# A nanobody against a Parcubacteria cytotoxin

A tyrosine sits on one of the β-strands of a cytotoxin from the Parcubacteria group, offering both an aromatic ring to lean on and a hydroxyl for hydrogen bonding. This design run began with a 122-residue nanobody placed over that strand. All structures and binding outcomes here are computational estimates, and none was measured.

The target sequence, possibly one domain of the protein: MHLVVRTDDFKRALTRLPSRIRELCDRQLAILESDWRDPRLHTKKLRLRDEIYSFRITSSYRAQFYFSVENRIIVFDVDHRKDAYRKRRR

The starting nanobody: QVQLQESGGGLVQAGGSLRLSCAASGNILSRNTVGWYRQAPGKEREFVASILGDRLTHYADSVKGRFTISRDNAKNTVYLQMNSLKPEDTAVYYCAVLIISSDEDPTPKDYWGQGTQVTVSS

Computed backbone of the complex, before any changes:
């Protein structure tokens, strides 16, 4: 179990999202606090940054976090997946 | 054998500045989350700031705008620049690093320095 901390950057990113996505984000953050490995999160470690992880909000939105001392999880970004569509373009 | 060494503490008047340093052997500070924590007499230890990589920083509300955490990879050192110091900033300041061991044992382990005293007089 971890204490989930939202950065100011994360809070600003949330204000740019539809209200429905913000509500779903709250539910997913509660799951993250309970168990970051919960299958509903689809947590992934990002290849470019070995210590940065992402987790699912919806099929279209993911959030990013890293671990800190004293069992903290620092959630610092949320955005549209950006995404498999761009990766296919190359 | 993770060894962390804080330095830069001391006595300063309110409104003054100090820069704390946290040094470690090896490259563990550049690859891992590093944080500053503080503990005042009779109080629980509290979070101050953290850094991962070059720019992923987070601050406690009580220090935002006054304190800046940074890293100098050439010196393998993490800094805490403390400006506009207040008497309530008086505490022992600790550097800490989180190390996540191998994929098969992902239990995070916290390693702490011995602390450096910061005293802010009114």
């Amino acid at each position: 179990m971890h204490l989930v901390v939202r950065t100011d950057d994360f809070k600003r990113a949330l204000t740019r999202l539809p209200s429905r996505i913000r509500e779903l984000c709250d539910r997913q953050l509660a799951i993250l606090e309970s168990d970051w490995r919960d299958p509903r999160l689809h947590t992934k470690k990002l290849r470019l940054r070995d210590e940065i992880y992402s987790f699912r909000i919806t099929s279209s939105y993911r959030a990013q976090f890293y671990f800190s001392v004293e069992n903290r999880i620092i959630v610092f970004d949320v955005d549209h997946r950006k995404d498999a569509y761009r990766k296919r373009r190359r | 054998q993770v060894q962390l060494q804080e330095s830069g503490g001391g006595l300063v008047q309110a409104g003054g500045s100090l820069r704390l340093s946290c040094a470690a052997s090896g490259n563990i500070l550049s690859r891992n989350t590093v944080g500053w924590y503080r503990q005042a007499p009779g109080k629980e230890r509290e979070f101050v700031a953290s850094i991962l990589g070059d720019r992923l920083t987070h601050y406690a509300d009580s220090v935002k705008g006054r304190f800046t955490i940074s890293r100098d990879n050439a010196k393998n050192t993490v800094y805490l620049q403390m400006n506009s110091l207040k008497p309530e900033d008086t505490a022992v300041y600790y550097c800490a690093v989180l190390i996540i061991s191998s994929d098969e044992d992902p239990t995070p382990k916290d390693y702490w320095g011995q602390g450096t005293q910061v005293t802010v007089s009114s």

Numbering runs sequentially along each chain, with no antibody scheme. The tyrosine was target Y66, and its strand continued through F67, S68 and V69 to a loop at E70. The nanobody's CDR2 loop gathered around Y66, CDR1 met the middle of the strand, and CDR3 and the framework covered the far end. Each trial made one or two replacements in the working design, the best so far, and was compared with it.

## The central strand and its edges

Trial 1, T33G in CDR1, sent computed binding sharply down. The threonine had rested against target Y66 and S68 and hydrogen-bonded to the backbone of F67. Glycine has no side chain to do this, and the variant could not be placed reliably. T33 probably helped to hold the nanobody in register with the strand.

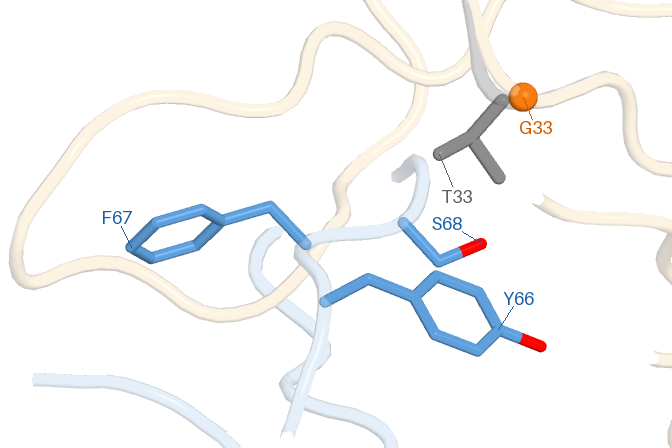
T33G is overlaid on the earlier pose beside target Y66, F67 and S68, with the old side chain in gray, the new residue in orange and the target in blue. Dashes in these pictures mark polar contacts in a single prediction; the discussion ignores those that don't recur across predictions.

Trial 2 paired H58N in CDR2 with L98F in CDR3 and ranked lower. The histidine had lain across target V5, T7 and I74, and the leucine against F67 and S68. Asparagine offers less surface and phenylalanine needs more room, but with no dependable pose, neither could be singled out.

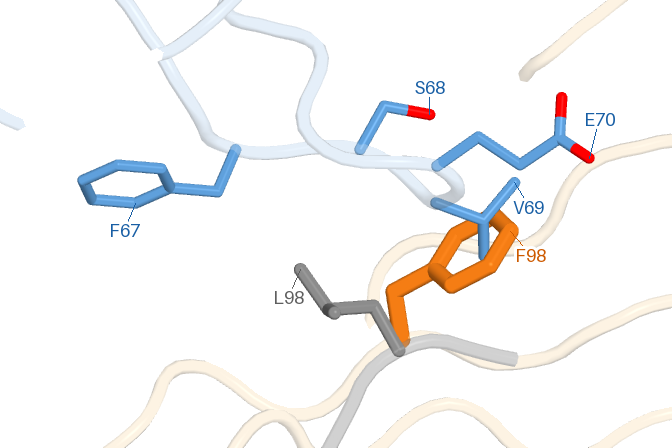
L98F is overlaid on the earlier pose near target F67, S68, V69 and E70.

With R31G in CDR1, trial 3 was less likely to bind, by the model. The arginine had only grazed target E51, which hardly explains why the variant's placement became uncertain. Glycine may have loosened the loop.

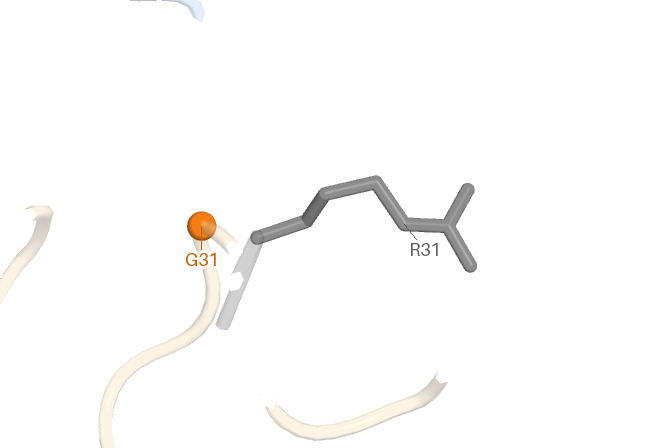
R31G is overlaid on the earlier pose, with no target residue close enough to draw.

Trial 4 combined S50F in CDR2 with D110N in CDR3, and was predicted to impair binding severely. The serine had hydrogen-bonded to target Y66, while the aspartate had touched V69 and bonded to the backbone of E70. No convincing pose emerged. A large ring in place of a small hydroxyl could have crowded the strand, though the lost charge at 110 may also have mattered.

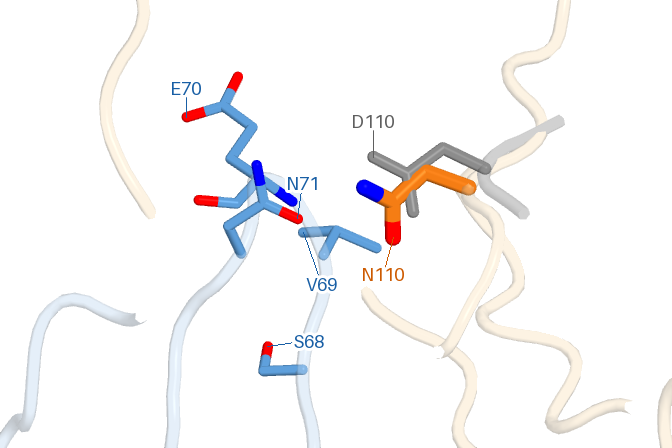
D110N is shown with target S68, V69, E70 and N71.

In trial 5, R31K in CDR1 and T57A in CDR2 lowered computed binding. The old residues had brushed target E51 and Y66 respectively, and neither new one kept a steady contact. Binder D103 gained a salt bridge to target K45, but binder L56 slipped off Y66 and binder H58 off V5. The cost may have come from this disturbance of CDR2.

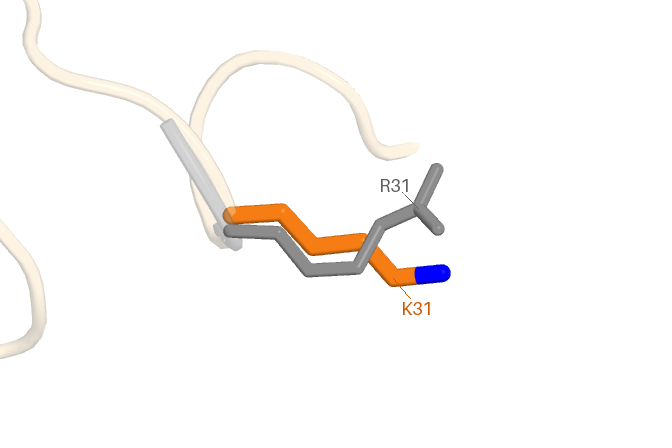
R31K is shown with no target residue near enough to draw.

Trial 6, V97L/L98Q in CDR3, ranked lower. The valine had scarcely reached target V69, whereas L98 had sat against F67 and S68. A polar glutamine plausibly suited that aromatic neighbor less well, but the pose was uncertain and the two effects could not be separated.

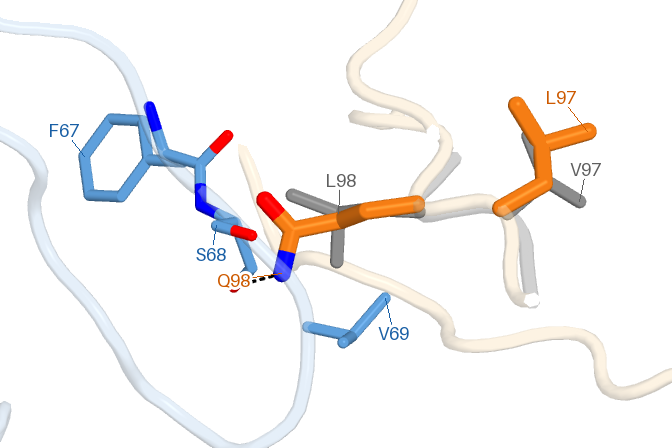
V97L and L98Q are shown with target F67, S68 and V69.

## Where CDR2 meets the sheet

Trial 7 brought H58D in CDR2 together with I100L in CDR3, leaving computed binding about level. The aspartate only skimmed target V5, T7 and I74, where histidine had packed, and binder S50 lost its bond to Y66. Meanwhile, position 100 went from grazing target Y53 to resting on F67, binder P106 met target W36, and binder D103 paired with target K45. Gains and losses may have cancelled, and the starting sequence remained the working design.

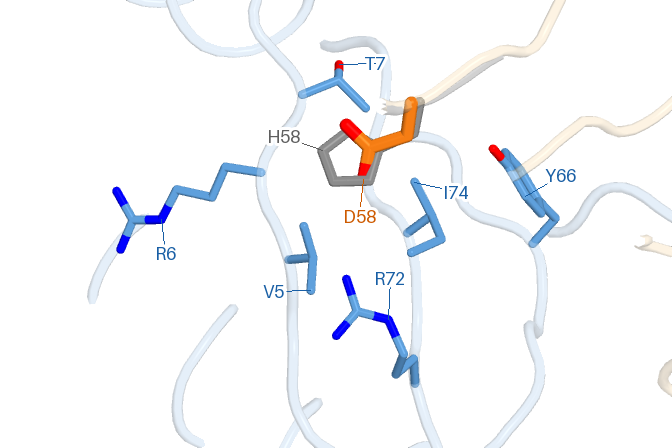
H58D is shown with target V5, T7, Y66, R72 and I74.

Trial 8, S50T in CDR2 with D105R in CDR3, was more likely to bind, by the model. Where serine had bonded to target Y66, threonine bonded to S68 and packed against I74, which binder H58 gave up. Threonine keeps the hydroxyl and adds a methyl group, a sensible match for a serine beside an isoleucine. Neither residue at 105 touched the target steadily, although the charge reversal could still have contributed. Both replacements entered the working design.

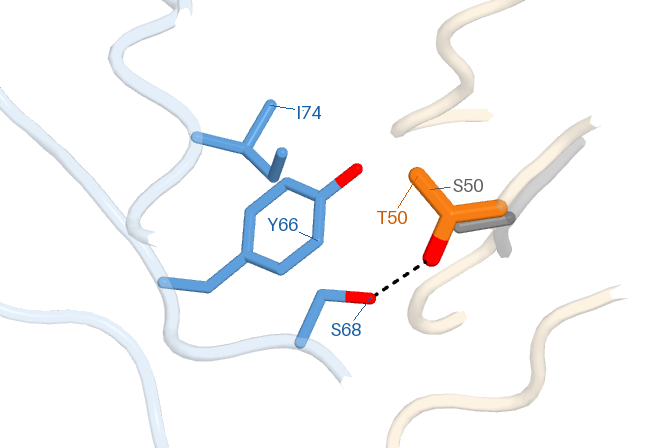
S50T is shown with target Y66, S68 and I74.

## CDR3 and the end of the strand

Computed binding fell steeply in trial 9, with R55M in CDR2 and D110Y in CDR3. Position 55 had no lasting contact before or after. The tyrosine gave up aspartate's bond to the backbone of target E70, but packed on V69 and E70 and hydrogen-bonded to N71. Binder H58 also regained target I74. These richer contacts do not explain the fall.

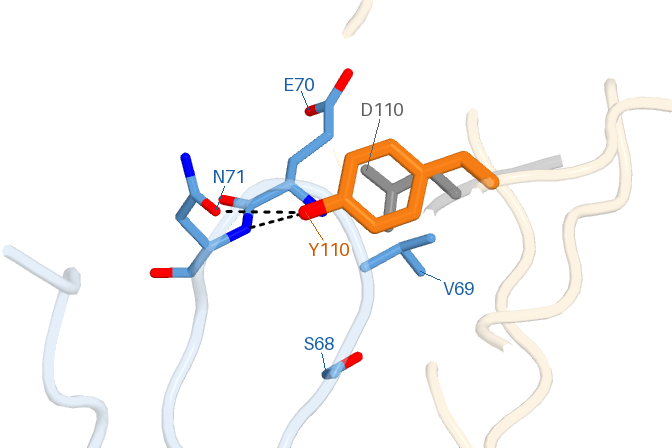
D110Y is shown with target S68, V69, E70 and N71.

Trial 10 made D110S alone and ranked about the same. The serine lost the packing on target V69 and the backbone bond to E70, keeping only a light touch on both. Aspartate's contacts therefore seemed dispensable. The working design was unchanged.

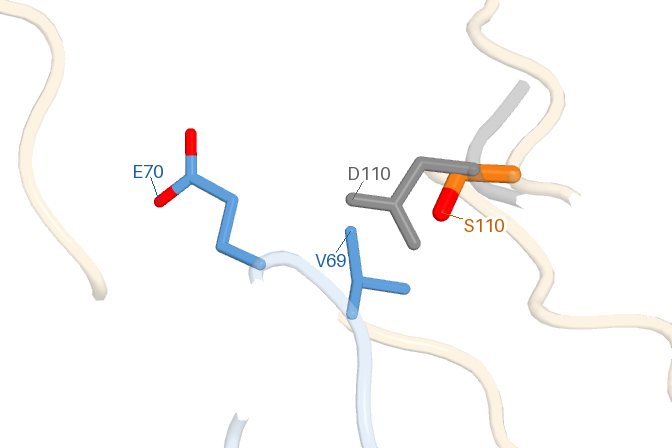
D110S is shown with target V69 and E70.

P106E/D110L, both in CDR3, made trial 11 much less likely to bind, by the model. The proline's backbone had bonded to target R37, and although glutamate made no steady contact, the backbone of binder E104 picked up that bond. Leucine stayed against target V69 without bonding to E70, and binder H58 returned to target I74. Serine had lost the same E70 bond harmlessly, so leucine's bulk or the change at 106 was a likelier cause.

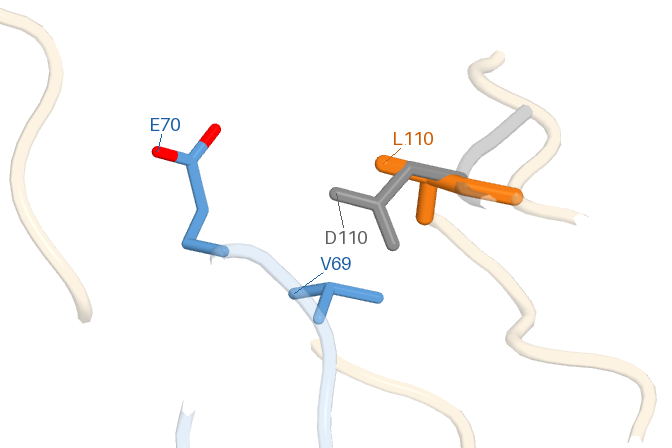
D110L is shown with target V69 and E70.

Trial 12 changed the same positions with P106T/D110S, and computed binding went up. The threonine lost proline's backbone bond to target R37 and formed no steady contact, while the serine again only brushed V69 and E70. Since D110S alone had been neutral, the gain pointed to P106T or to the combination. The contacts do not explain it, though replacing a rigid proline could have let CDR3 settle differently. Both were carried forward.

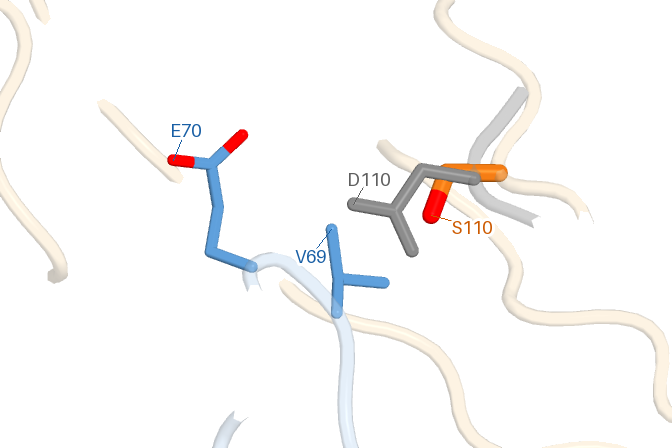
D110S, here made alongside P106T, is shown with target V69 and E70.

## Around target Y66 and F67

Trial 13, T50S in CDR2 with S101G in CDR3, ranked far lower. Threonine had by now been packing on target Y66 and I74 and bonding to S68, whereas serine made only glancing contact with Y66 and S68. Position 101 had no steady contact in either form. The nanobody shifted, with binder Y37 losing a bond to target R72 and binder K64 its packing on target D8. Together with trial 8, this suggested that threonine's methyl mattered, though a more flexible CDR3 could share the blame.

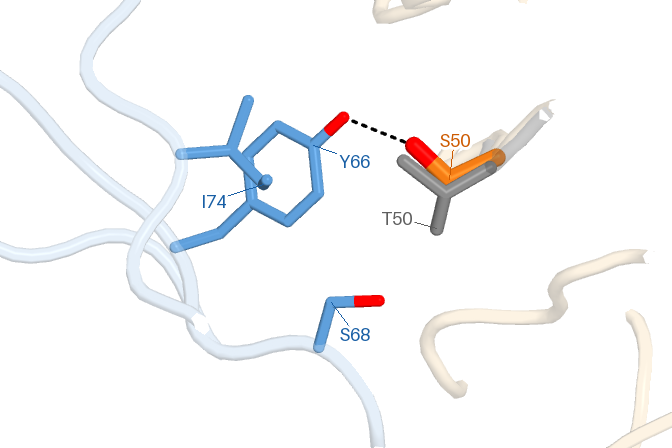
T50S is shown with target Y66, S68 and I74.

L56F in CDR2 and L98D in CDR3 were predicted to impair binding greatly in trial 14. Phenylalanine kept leucine's contacts with target I52 and F76 but lost both the packing and a backbone bond to Y66. Aspartate left target F67 for S68 and V69, putting a charge where a nonpolar side chain had been. Binder T50 lost its hold on target S68 and I74, and binder Y37 bonded to S68 instead of R72. Either replacement might have unseated the strand, and new contacts from binder L52 and H58 did not compensate.

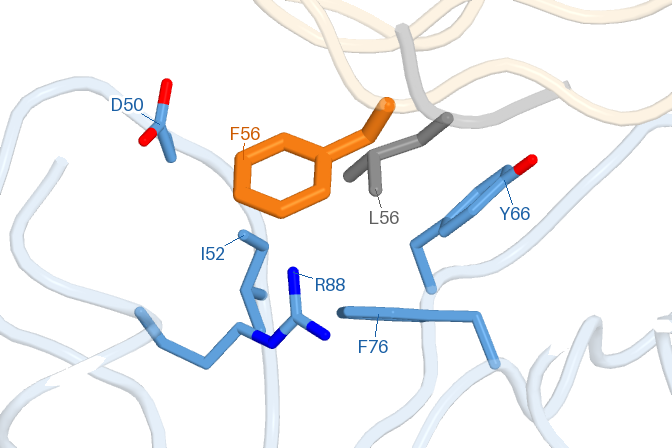
L56F is shown with target I52, Y66 and F76.

Trial 15 made the single CDR3 replacement P108M and ranked higher. Proline had made no steady contact, but methionine reached target W36 and F67. Its long, flexible, sulfur-containing side chain is well suited to aromatic rings. Binder T106 also settled against W36 and the backbone of binder R105 bonded to target R37, while binder K64 lost its packing on target D8. The gain probably came from seating CDR3 on this aromatic patch, and M108 joined the working design.

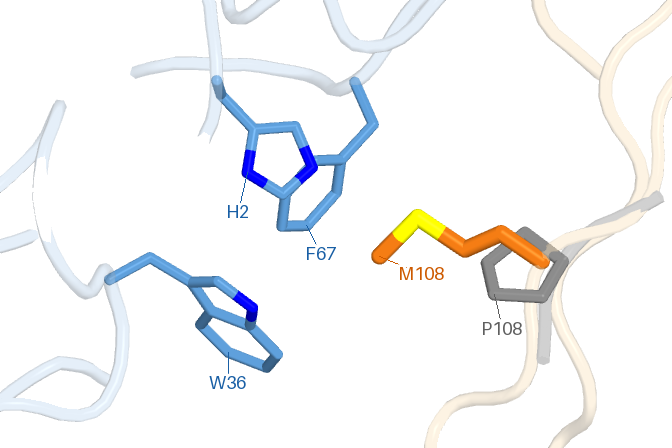
P108M is shown with target H2, W36 and F67.

In trial 16, L52T in CDR2 brought computed binding down by a wide margin. Leucine had spanned target E51 and Y66, and the shorter threonine reached only Y66. Binder D54 gained a salt bridge to target R49, but binder T33 lost its packing and backbone bond to F67, and binder Y37 its bond to R72. Leucine's reach seemed to steady contacts well beyond its own.

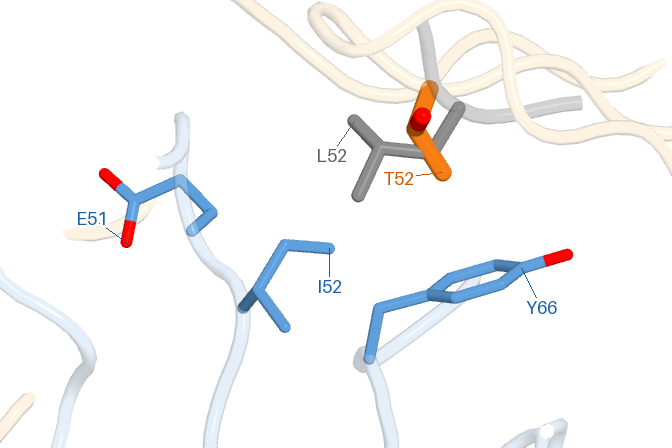
L52T is shown with target E51, I52 and Y66.

## What this target wants from a binder

The best design came from trial 15 and carried S50T/D105R/P106T/P108M/D110S. It ranked far above the start, with a confidently predicted interface.

Its sequence: QVQLQESGGGLVQAGGSLRLSCAASGNILSRNTVGWYRQAPGKEREFVATILGDRLTHYADSVKGRFTISRDNAKNTVYLQMNSLKPEDTAVYYCAVLIISSDERTTMKSYWGQGTQVTVSS

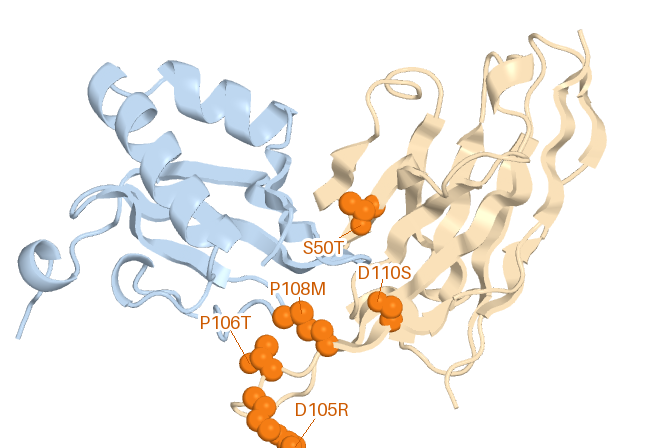
The final complex shows the target in pale blue and the nanobody in pale orange, with side chains that differ from the start as orange spheres.

The predictions favor a close fit along the target strand from Y66 to V69. Binder T33 and T50 supplied compact side chains that could both pack and hydrogen-bond, with the F67 backbone and S68 as their respective partners. Binder L52 and L56 gave Y66 nonpolar neighbors, L98 did the same for F67, and M108 extended the interface across F67 and W36. The clearest single-replacement evidence supports threonine at 33, leucine at 52 and methionine at 108. The case for T50, L56 and L98 rests on paired changes.

Around this core, binder H58 covered target V5 and T7. In the framework, Y37 and W112 met target V69 and E70, while R45 and K64 formed salt bridges with target E70 and D8. None of these framework residues was varied.

The predictions argue against shrinking binder T33 or L52, or putting glycine at 31. More tentatively, they disfavor aromatic bulk at 50, 56 or 98, polar residues at 98, and large side chains at 110, where serine was enough. Added contacts alone were a poor guide, since several variants gained them and still ranked lower, notably when their hold on the central strand loosened.